User: How does a small helical protein grip a patch of strands and loops that mixes greasy aromatic rings, exposed backbone and positive charges? The target is the DNA transformation protein TfoX from Undibacterium, or possibly one domain of it.

Target sequence: MSSSAEFTAYIKEKFEILGDVSFSRFFGGIGISYSEVQFAMVMGNTLYFCVDDSNRDAYVETGMQPFSYATRKKTILVSKYYSVPEEVLDNPGTLREWAQAAIKAAHAKSKKKH

Starting 92-residue minibinder: DPEIEEAIDALVNAKGAGGFIASVFSFLREVTPENMTAEELKRYVKNSPEIMRRLKNGFQKQAEVLDLGVPITDEIAERLLDLAVDAYAAQQ

This is the structural model for those sequences.
């Protein structure tokens, strides 16, 4: 069993209490949805939350970075997801607040076309 | 089709080529018989509509995570399957 599987189980346990949360596998990791809108994901050993202008400053202030991946030619930033700080993971009340903000950001994006 | 080629490159390389192969084979081990050659495995999967549907769905969700604007068609899913199986076989 890999440490990634253990981290994923840990994250699933933390999100069970929100209700109406579902998990879906993709080849890169696990997506986490509320009311069928994905607001978070786990890739490797990192939890990411959905971010828009309403919640980005909190991530930047704690030094968190957007999700990124490399292709053969360049690194791509996906600024709609940021890694979640460890101190947020360690505090259930704070985690709930940040998750709710991520759900709101994700819901707003699902209504808009870019 | 440069947009499609960029999407395939991203899907193959986002976790590195080793991570791509490992992810696809974790799925294939669940749904295919043991002891197939590379060509037998590719043919088995391509002739199995339910396996193909699950493969497409997995890649479609990954494409959404990577913010790719390309739908994962049967053709793209088959190319990704071939890439993973051929790369694995070359390592043997």

Advisor: It has to cover nonpolar surface without stranding polar groups away from water. Every structure and outcome here is a computed view of the interface, not a laboratory measurement. Each round is compared with the baseline, the best design so far. Residues belong to the binder unless I assign them to the target.

User: The first swap puts methionine in place of Lys15, which rests against target Gly28 from helix 1. What's the binding verdict?

Advisor: Favorable: stronger predicted binding, so this becomes the baseline. Met15 still meets target Gly28, while Gln62 takes over from Ser23 in hydrogen bonding to the backbone of target Phe27. An uncharged chain probably costs less to bury against this loop.

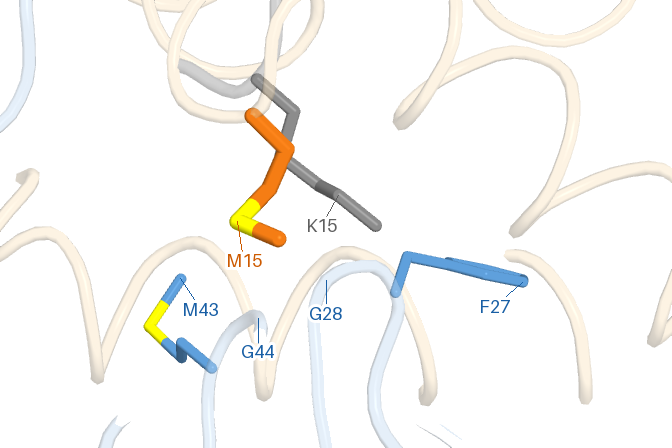
Methionine in place of Lys15 near target Phe27 and Gly28, with the old side chain gray, the new one orange and target residues blue. The close-ups each come from a single predicted structure, whose polar contacts are dashed; the description keeps to bonds found in a majority of the models.

User: Next is valine in place of Leu68, a loop residue that grazes target Tyr69. True or false: this variant binds less tightly than the baseline.

Advisor: False; predicted binding is roughly equal, and Leu68 stays. Valine also only brushes that ring, so little seems to depend on the difference.

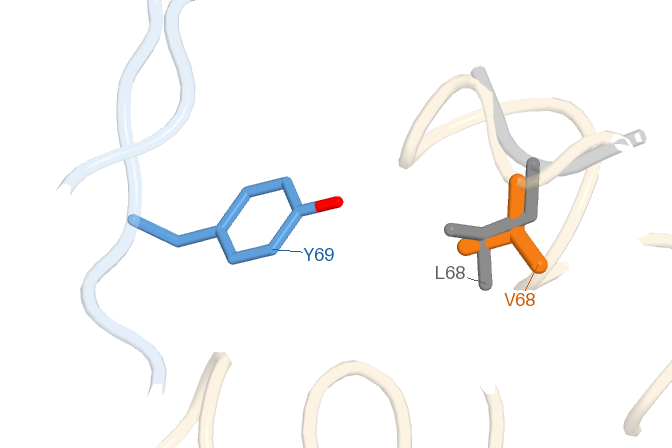
Valine in place of Leu68, beside target Tyr69.

User: Lys61 in helix 4 lies against target Phe26. Would aspartate in its place strengthen the grip?

Advisor: No, it weakens the modelled grip, so lysine stays. Asp61 makes no lasting contact, and Asp67 leaves target Val78, although Asn13 gains a hydrogen bond to the backbone of target Ala70. Aspartate is probably too short to cover the ring.

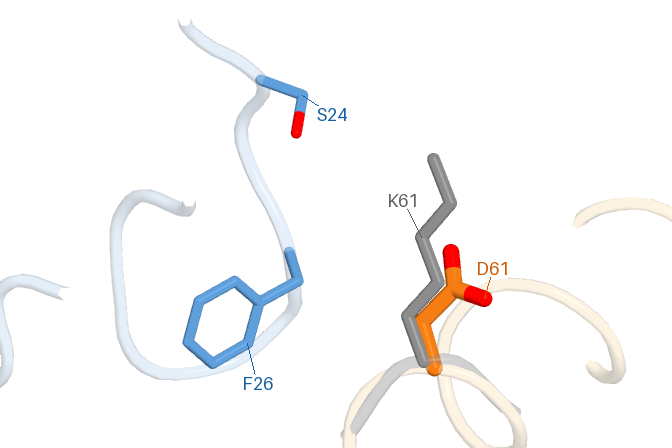
Aspartate in place of Lys61, with target Ser24 and Phe26.

User: Helix 1 now gets alanine in place of Pro2, which has no steady contact, and leucine in place of Asn13, which skims target Ala70 and Arg72. Should this pair be avoided?

Advisor: Yes, predicted binding drops sharply. Leu13 settles against target Thr71, but Asp9 loses its hydrogen bond to the backbone of target Arg72, and Gln62 shifts from target Phe27 to Gly28. Losing the polar asparagine may be responsible, though neither swap is tested alone.

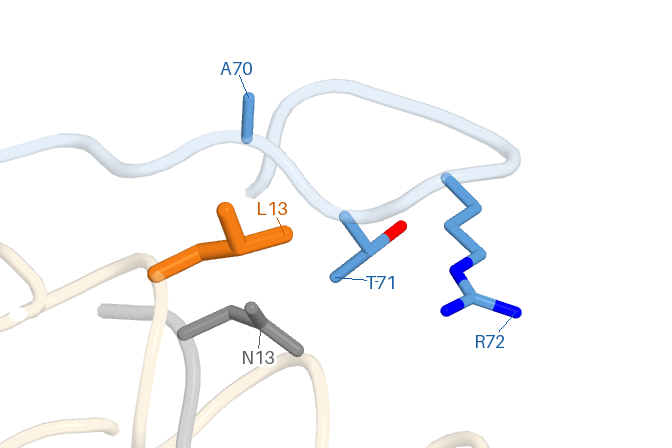
Leucine in place of Asn13, near target Ala70, Thr71 and Arg72.

User: This round has arginine in place of Met15, leucine in place of Phe59 in helix 4, and glutamate in place of Lys61. The old residues touch target Gly28, Phe27 and Phe26, respectively. State whether the set is favorable or unfavorable.

Advisor: Unfavorable in the prediction, so the baseline holds. Those contacts persist, and Arg15 and Glu61 add hydrogen bonds to the target's Gly28 backbone and Ser24, while Gln62 loses its own. Burying charge or shrinking Phe59 might outweigh the gains.

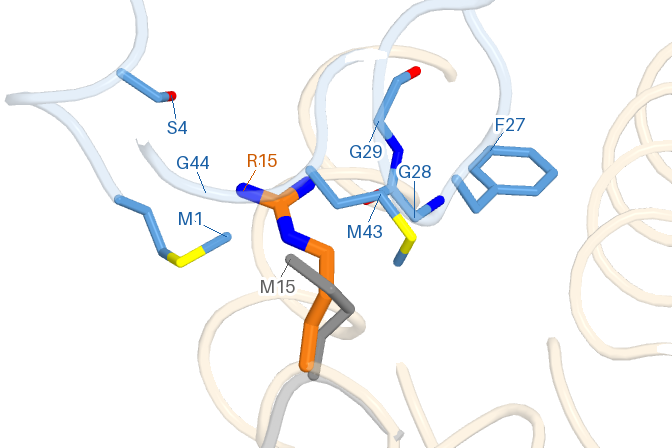
Arginine in place of Met15, near target Gly28 and Met43.

User: In helix 4, Gln62 touches target Phe27 and bonds to its backbone, while Val65 touches target Phe26 and Met41. Tighter or looser with serine in place of Gln62 and leucine in place of Val65?

Advisor: Tighter, as modelled, and both carry forward. Ser62 keeps glutamine's contacts, and Leu65 stays on target Phe26 but leaves Met41. Helix 1 contacts rearrange: Glu6 replaces Asp9 against target Arg72, and Asn13 bonds to the backbone of target Ala70. Serine may make the same bond with less flexibility to lose, but the credit belongs to the pair.

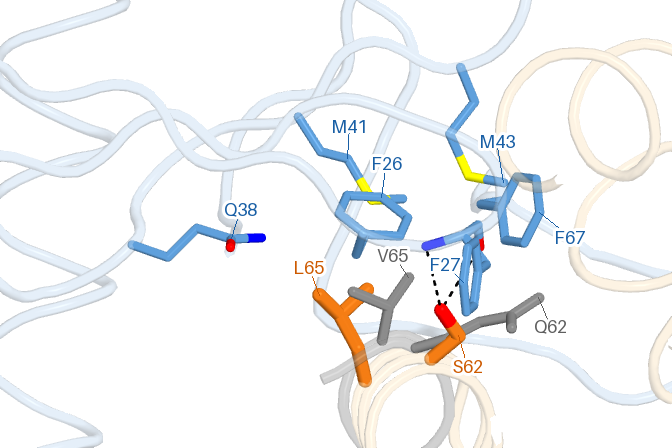
Serine in place of Gln62 and leucine in place of Val65, with target Phe26, Phe27 and Met41.

User: Ala14 in helix 1 sits on target Tyr69, and Glu30 in helix 2 forms a salt bridge with target Arg25. What's the verdict on asparagine in place of Ala14 with arginine in place of Glu30?

Advisor: Unfavorable: much weaker predicted binding, so neither stays. Asn14 keeps the ring contact and bonds to the backbone of target Ala70, but Asn13 loses that bond. Arg30 puts positive charge beside target Arg25, so repulsion plausibly contributes.

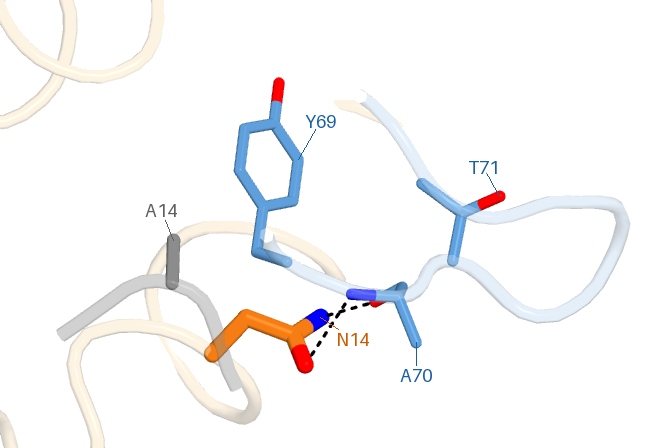
Asparagine in place of Ala14, near target Tyr69 and Ala70.

User: Now take tyrosine in place of Phe59, which leans on target Phe27. True or false: the variant binds less tightly than the baseline.

Advisor: True, it is predicted to bind far less tightly and is set aside. Tyr59 meets the same ring, and the contacts don't explain the loss.

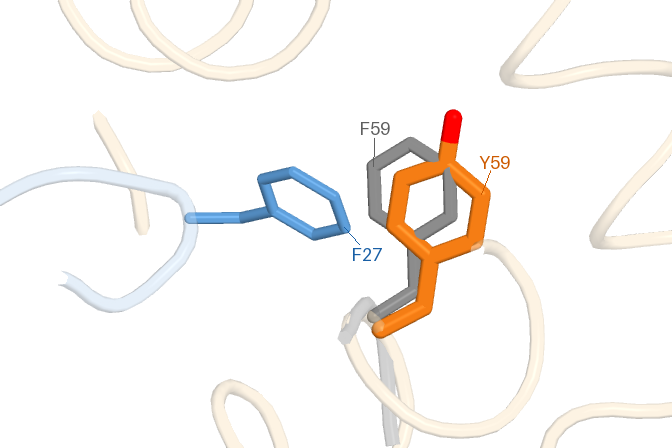
Tyrosine in place of Phe59, beside target Phe27.

User: Would tyrosine in place of Phe59 strengthen the grip together with glutamate in place of Asp67, a loop residue touching target Val78?

Advisor: Yes, the pair strengthens computed binding and becomes the baseline. Both positions keep their partners, and the Leu68 backbone gains a hydrogen bond to target Tyr69. Glutamate is the only difference from the previous variant, so it helps alongside Tyr59, perhaps by repositioning the loop. Tyrosine's own benefit remains unproven.

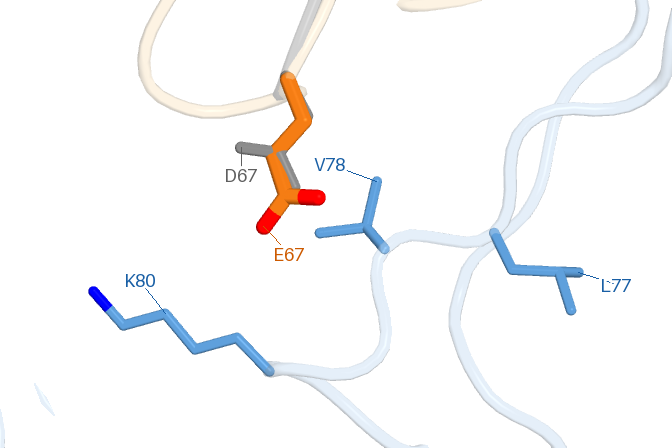
Glutamate in place of Asp67, near target Leu77, Val78 and Lys80.

User: Helix 4 gets arginine in place of Lys61, isoleucine in place of Leu65 and valine in place of Leu66. Lys61 currently has no stable partner, and Leu65 touches target Phe26. Leu66 touches target Met41, Met43 and Phe67, its backbone bonding to target Tyr69. Should these swaps be avoided?

Advisor: No, they boost predicted binding and all carry forward. Arg61 lies on target Phe26 and hydrogen bonds to target Ser24 and Gln38. Ile65 keeps its ring contact. Val66 touches target Phe67 and Tyr69 and retains the backbone bond, though Leu68 loses its own. Arginine's long stem and polar tip may suit this mixed surface, but its contribution isn't isolated.

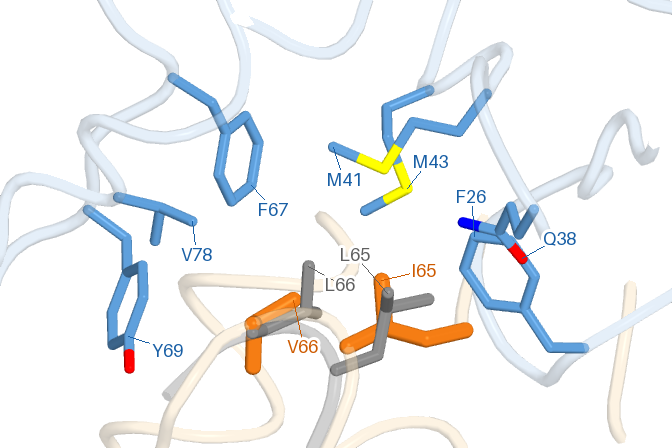
Isoleucine in place of Leu65 and valine in place of Leu66, with target Phe26, Phe67 and Tyr69.

User: In helix 1, Glu6 lies against target Arg72 and Lys73, and Ala14 against target Tyr69. State whether aspartate in place of Glu6 with tryptophan in place of Ala14 is favorable or unfavorable.

Advisor: Strongly unfavorable, by prediction, and both are dropped. Asp6 adds a salt bridge to target Lys73, and Trp14 reaches target Phe26, Met43, Phe67 and Tyr69. More contact need not mean better fit: the bulky ring may crowd a space suited to alanine.

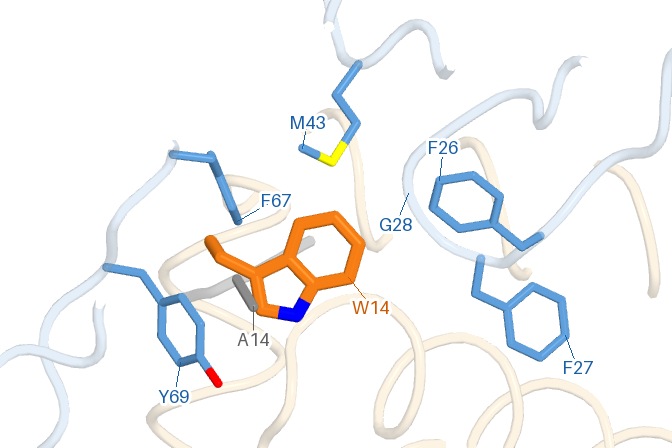
Tryptophan in place of Ala14, among target Phe26, Met43, Phe67 and Tyr69.

User: Ser23 in helix 2 touches target Phe27 and bonds to the backbone of target Gly28. Tighter or looser with threonine in its place?

Advisor: Neither, really, in the prediction, so serine stays. Thr23 keeps both interactions and also presses against target Gly28. The shared hydroxyl probably matters more than the added methyl.

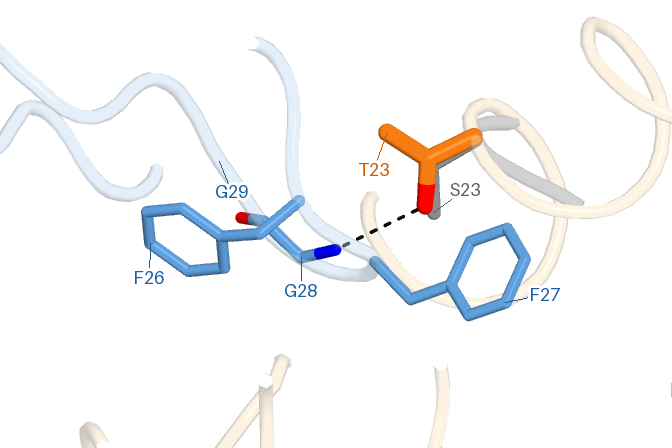
Threonine in place of Ser23, near target Phe27 and Gly28.

User: What's the verdict on aspartate in place of Glu6, beside target Arg72 and Lys73, with glutamine in place of Val66, which sits on target Phe67 and Tyr69?

Advisor: Unfavorable: binding is expected to be much weaker, and the baseline stands. The variant can't be placed reliably on the target, so its contacts are unknown. A polar amide may suit those rings poorly, but Asp6 also appears in another heavy loss and could share the blame.

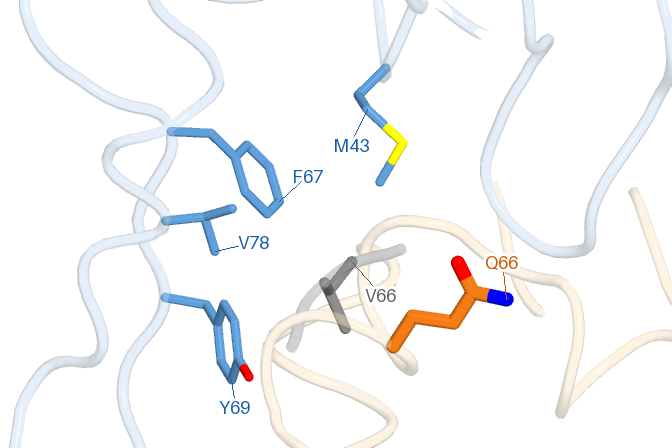
Glutamine in place of Val66, overlaid on the earlier design's pose near target Phe67 and Tyr69.

User: Next come phenylalanine in place of Met15, now touching target Phe27 and Gly28, and alanine in place of Val66, on target Phe67 and Tyr69. True or false: this binds less tightly than the baseline.

Advisor: True, modelled binding is weaker, and neither is kept. Phe15 touches target Phe26, Gly28 and Met43, while Ala66 holds target Tyr69 but loses Phe67. Alanine may leave a gap that the larger ring elsewhere can't offset.

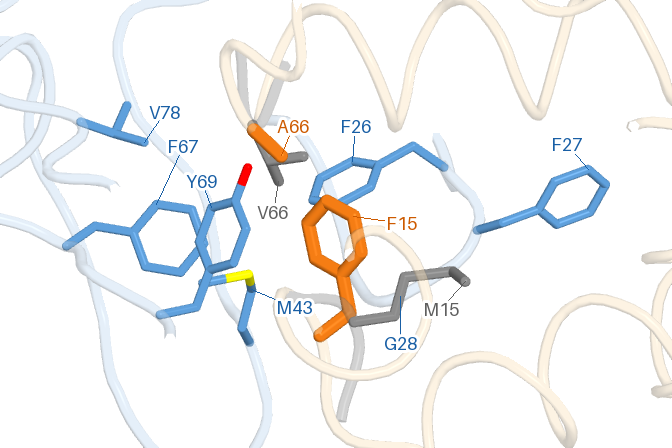
Phenylalanine in place of Met15 and alanine in place of Val66, with target Gly28, Met43, Phe67 and Tyr69.

User: Phe20 in helix 2 has no consistent target contact. Would serine in its place strengthen the grip, along with leucine in place of Val66 on those same target rings?

Advisor: No, the predicted grip weakens greatly, so both are discarded. Ser20 hardly reaches target Gly28, and Leu66 regains target Met41 and Met43. Since earlier baselines carry Leu66, suspicion falls on losing Phe20, which might support the binder's fold, though this round can't establish that.

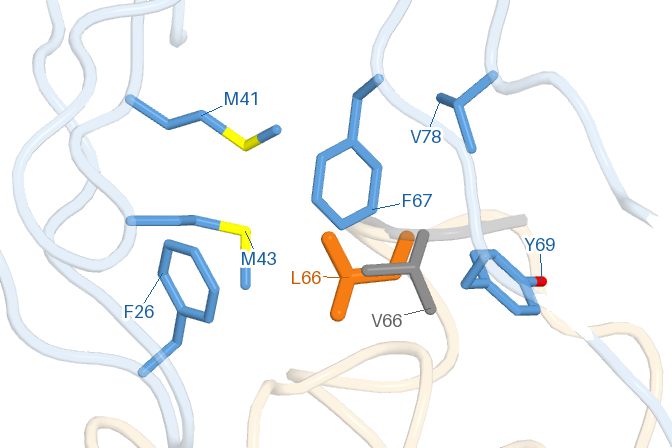
Leucine in place of Val66, near target Met41, Met43 and Phe67.

User: Helix 2 gets arginine in place of Ser23, methionine in place of the binder's Phe27 and aspartate in place of Glu30. Ser23 and binder Phe27 touch target Phe27, Ser23 bonds to target Gly28, and Glu30 pairs with target Arg25. Should this set be avoided?

Advisor: Yes, computed binding falls steeply. Met27 keeps the ring contact, but Arg23 loses serine's hydrogen bond and approaches target Arg25, while Asp30 loses the salt bridge. The likely trouble is that the target's arginine trades a negative neighbor for a positive one.

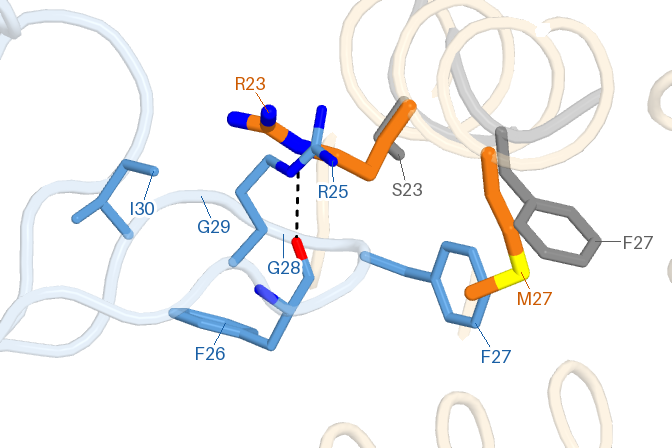
Arginine in place of Ser23 and methionine in place of binder Phe27, near target Arg25 and Phe27.

User: Ala10 in helix 1 rests on target Thr71. State whether tryptophan in its place is favorable or unfavorable.

Advisor: Very unfavorable, as predicted, so alanine stays. Trp10 hydrogen bonds to target Thr71 and reaches target Lys74, but Asn13 loses its bond to target Ala70, and Met15 and Ser62 no longer press on target Phe27. The extra bulk probably nudges the binder out of position.

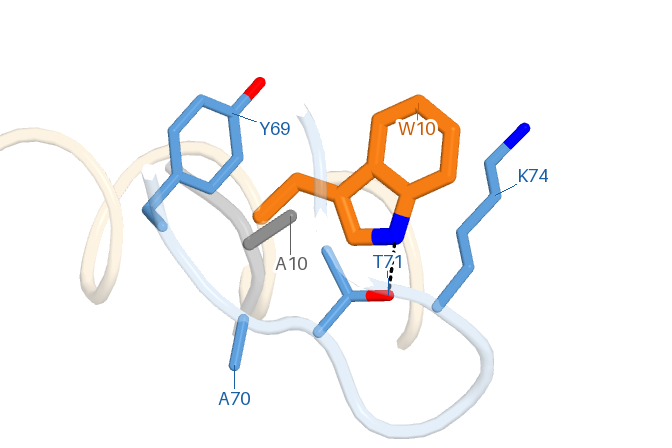
Tryptophan in place of Ala10, near target Ala70, Thr71 and Lys74.

User: Which design comes out best, and what does this target want?

Advisor: The best carries Met15, Tyr59, Arg61, Ser62, Ile65, Val66 and Glu67. It is predicted to bind far better than the start, with a confidently modelled interface.

Final sequence: DPEIEEAIDALVNAMGAGGFIASVFSFLREVTPENMTAEELKRYVKNSPEIMRRLKNGYQRSAEIVELGVPITDEIAERLLDLAVDAYAAQQ

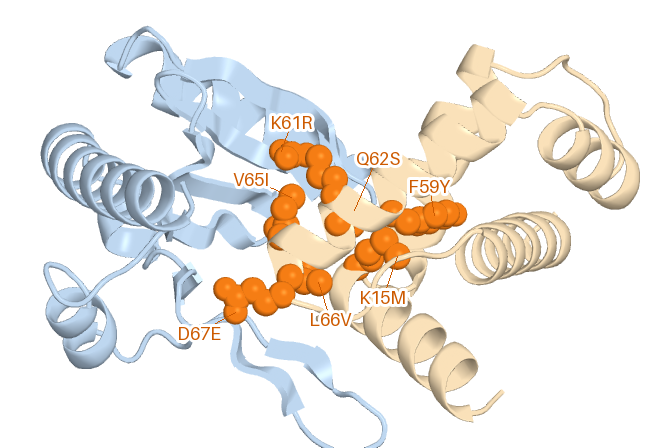
The final complex, with the target pale blue, the binder pale orange and side chains that differ from the start as orange spheres.

The predictions favor covering the target's rings with closely fitted side chains. Met15, Val24, Phe27, Leu55 and Tyr59 of the binder surround target Phe27. Arg61 and Ile65 cover target Phe26, and a medium-sized hydrophobic residue at 66 meets target Phe67 and Tyr69.

Around that core, they favor small hydroxyl side chains at 23 and 62 and asparagine at 13 for bonding to target backbone, a long side chain at 61, and glutamate at 30 facing target Arg25. Tyr59 fares well only alongside Glu67.

They disfavor bulk at Ala10 and probably Ala14, aspartate at 61, positive charge near target Arg25, and tiny or polar residues at 66. Many of these preferences come from combined swaps, so they remain inferences.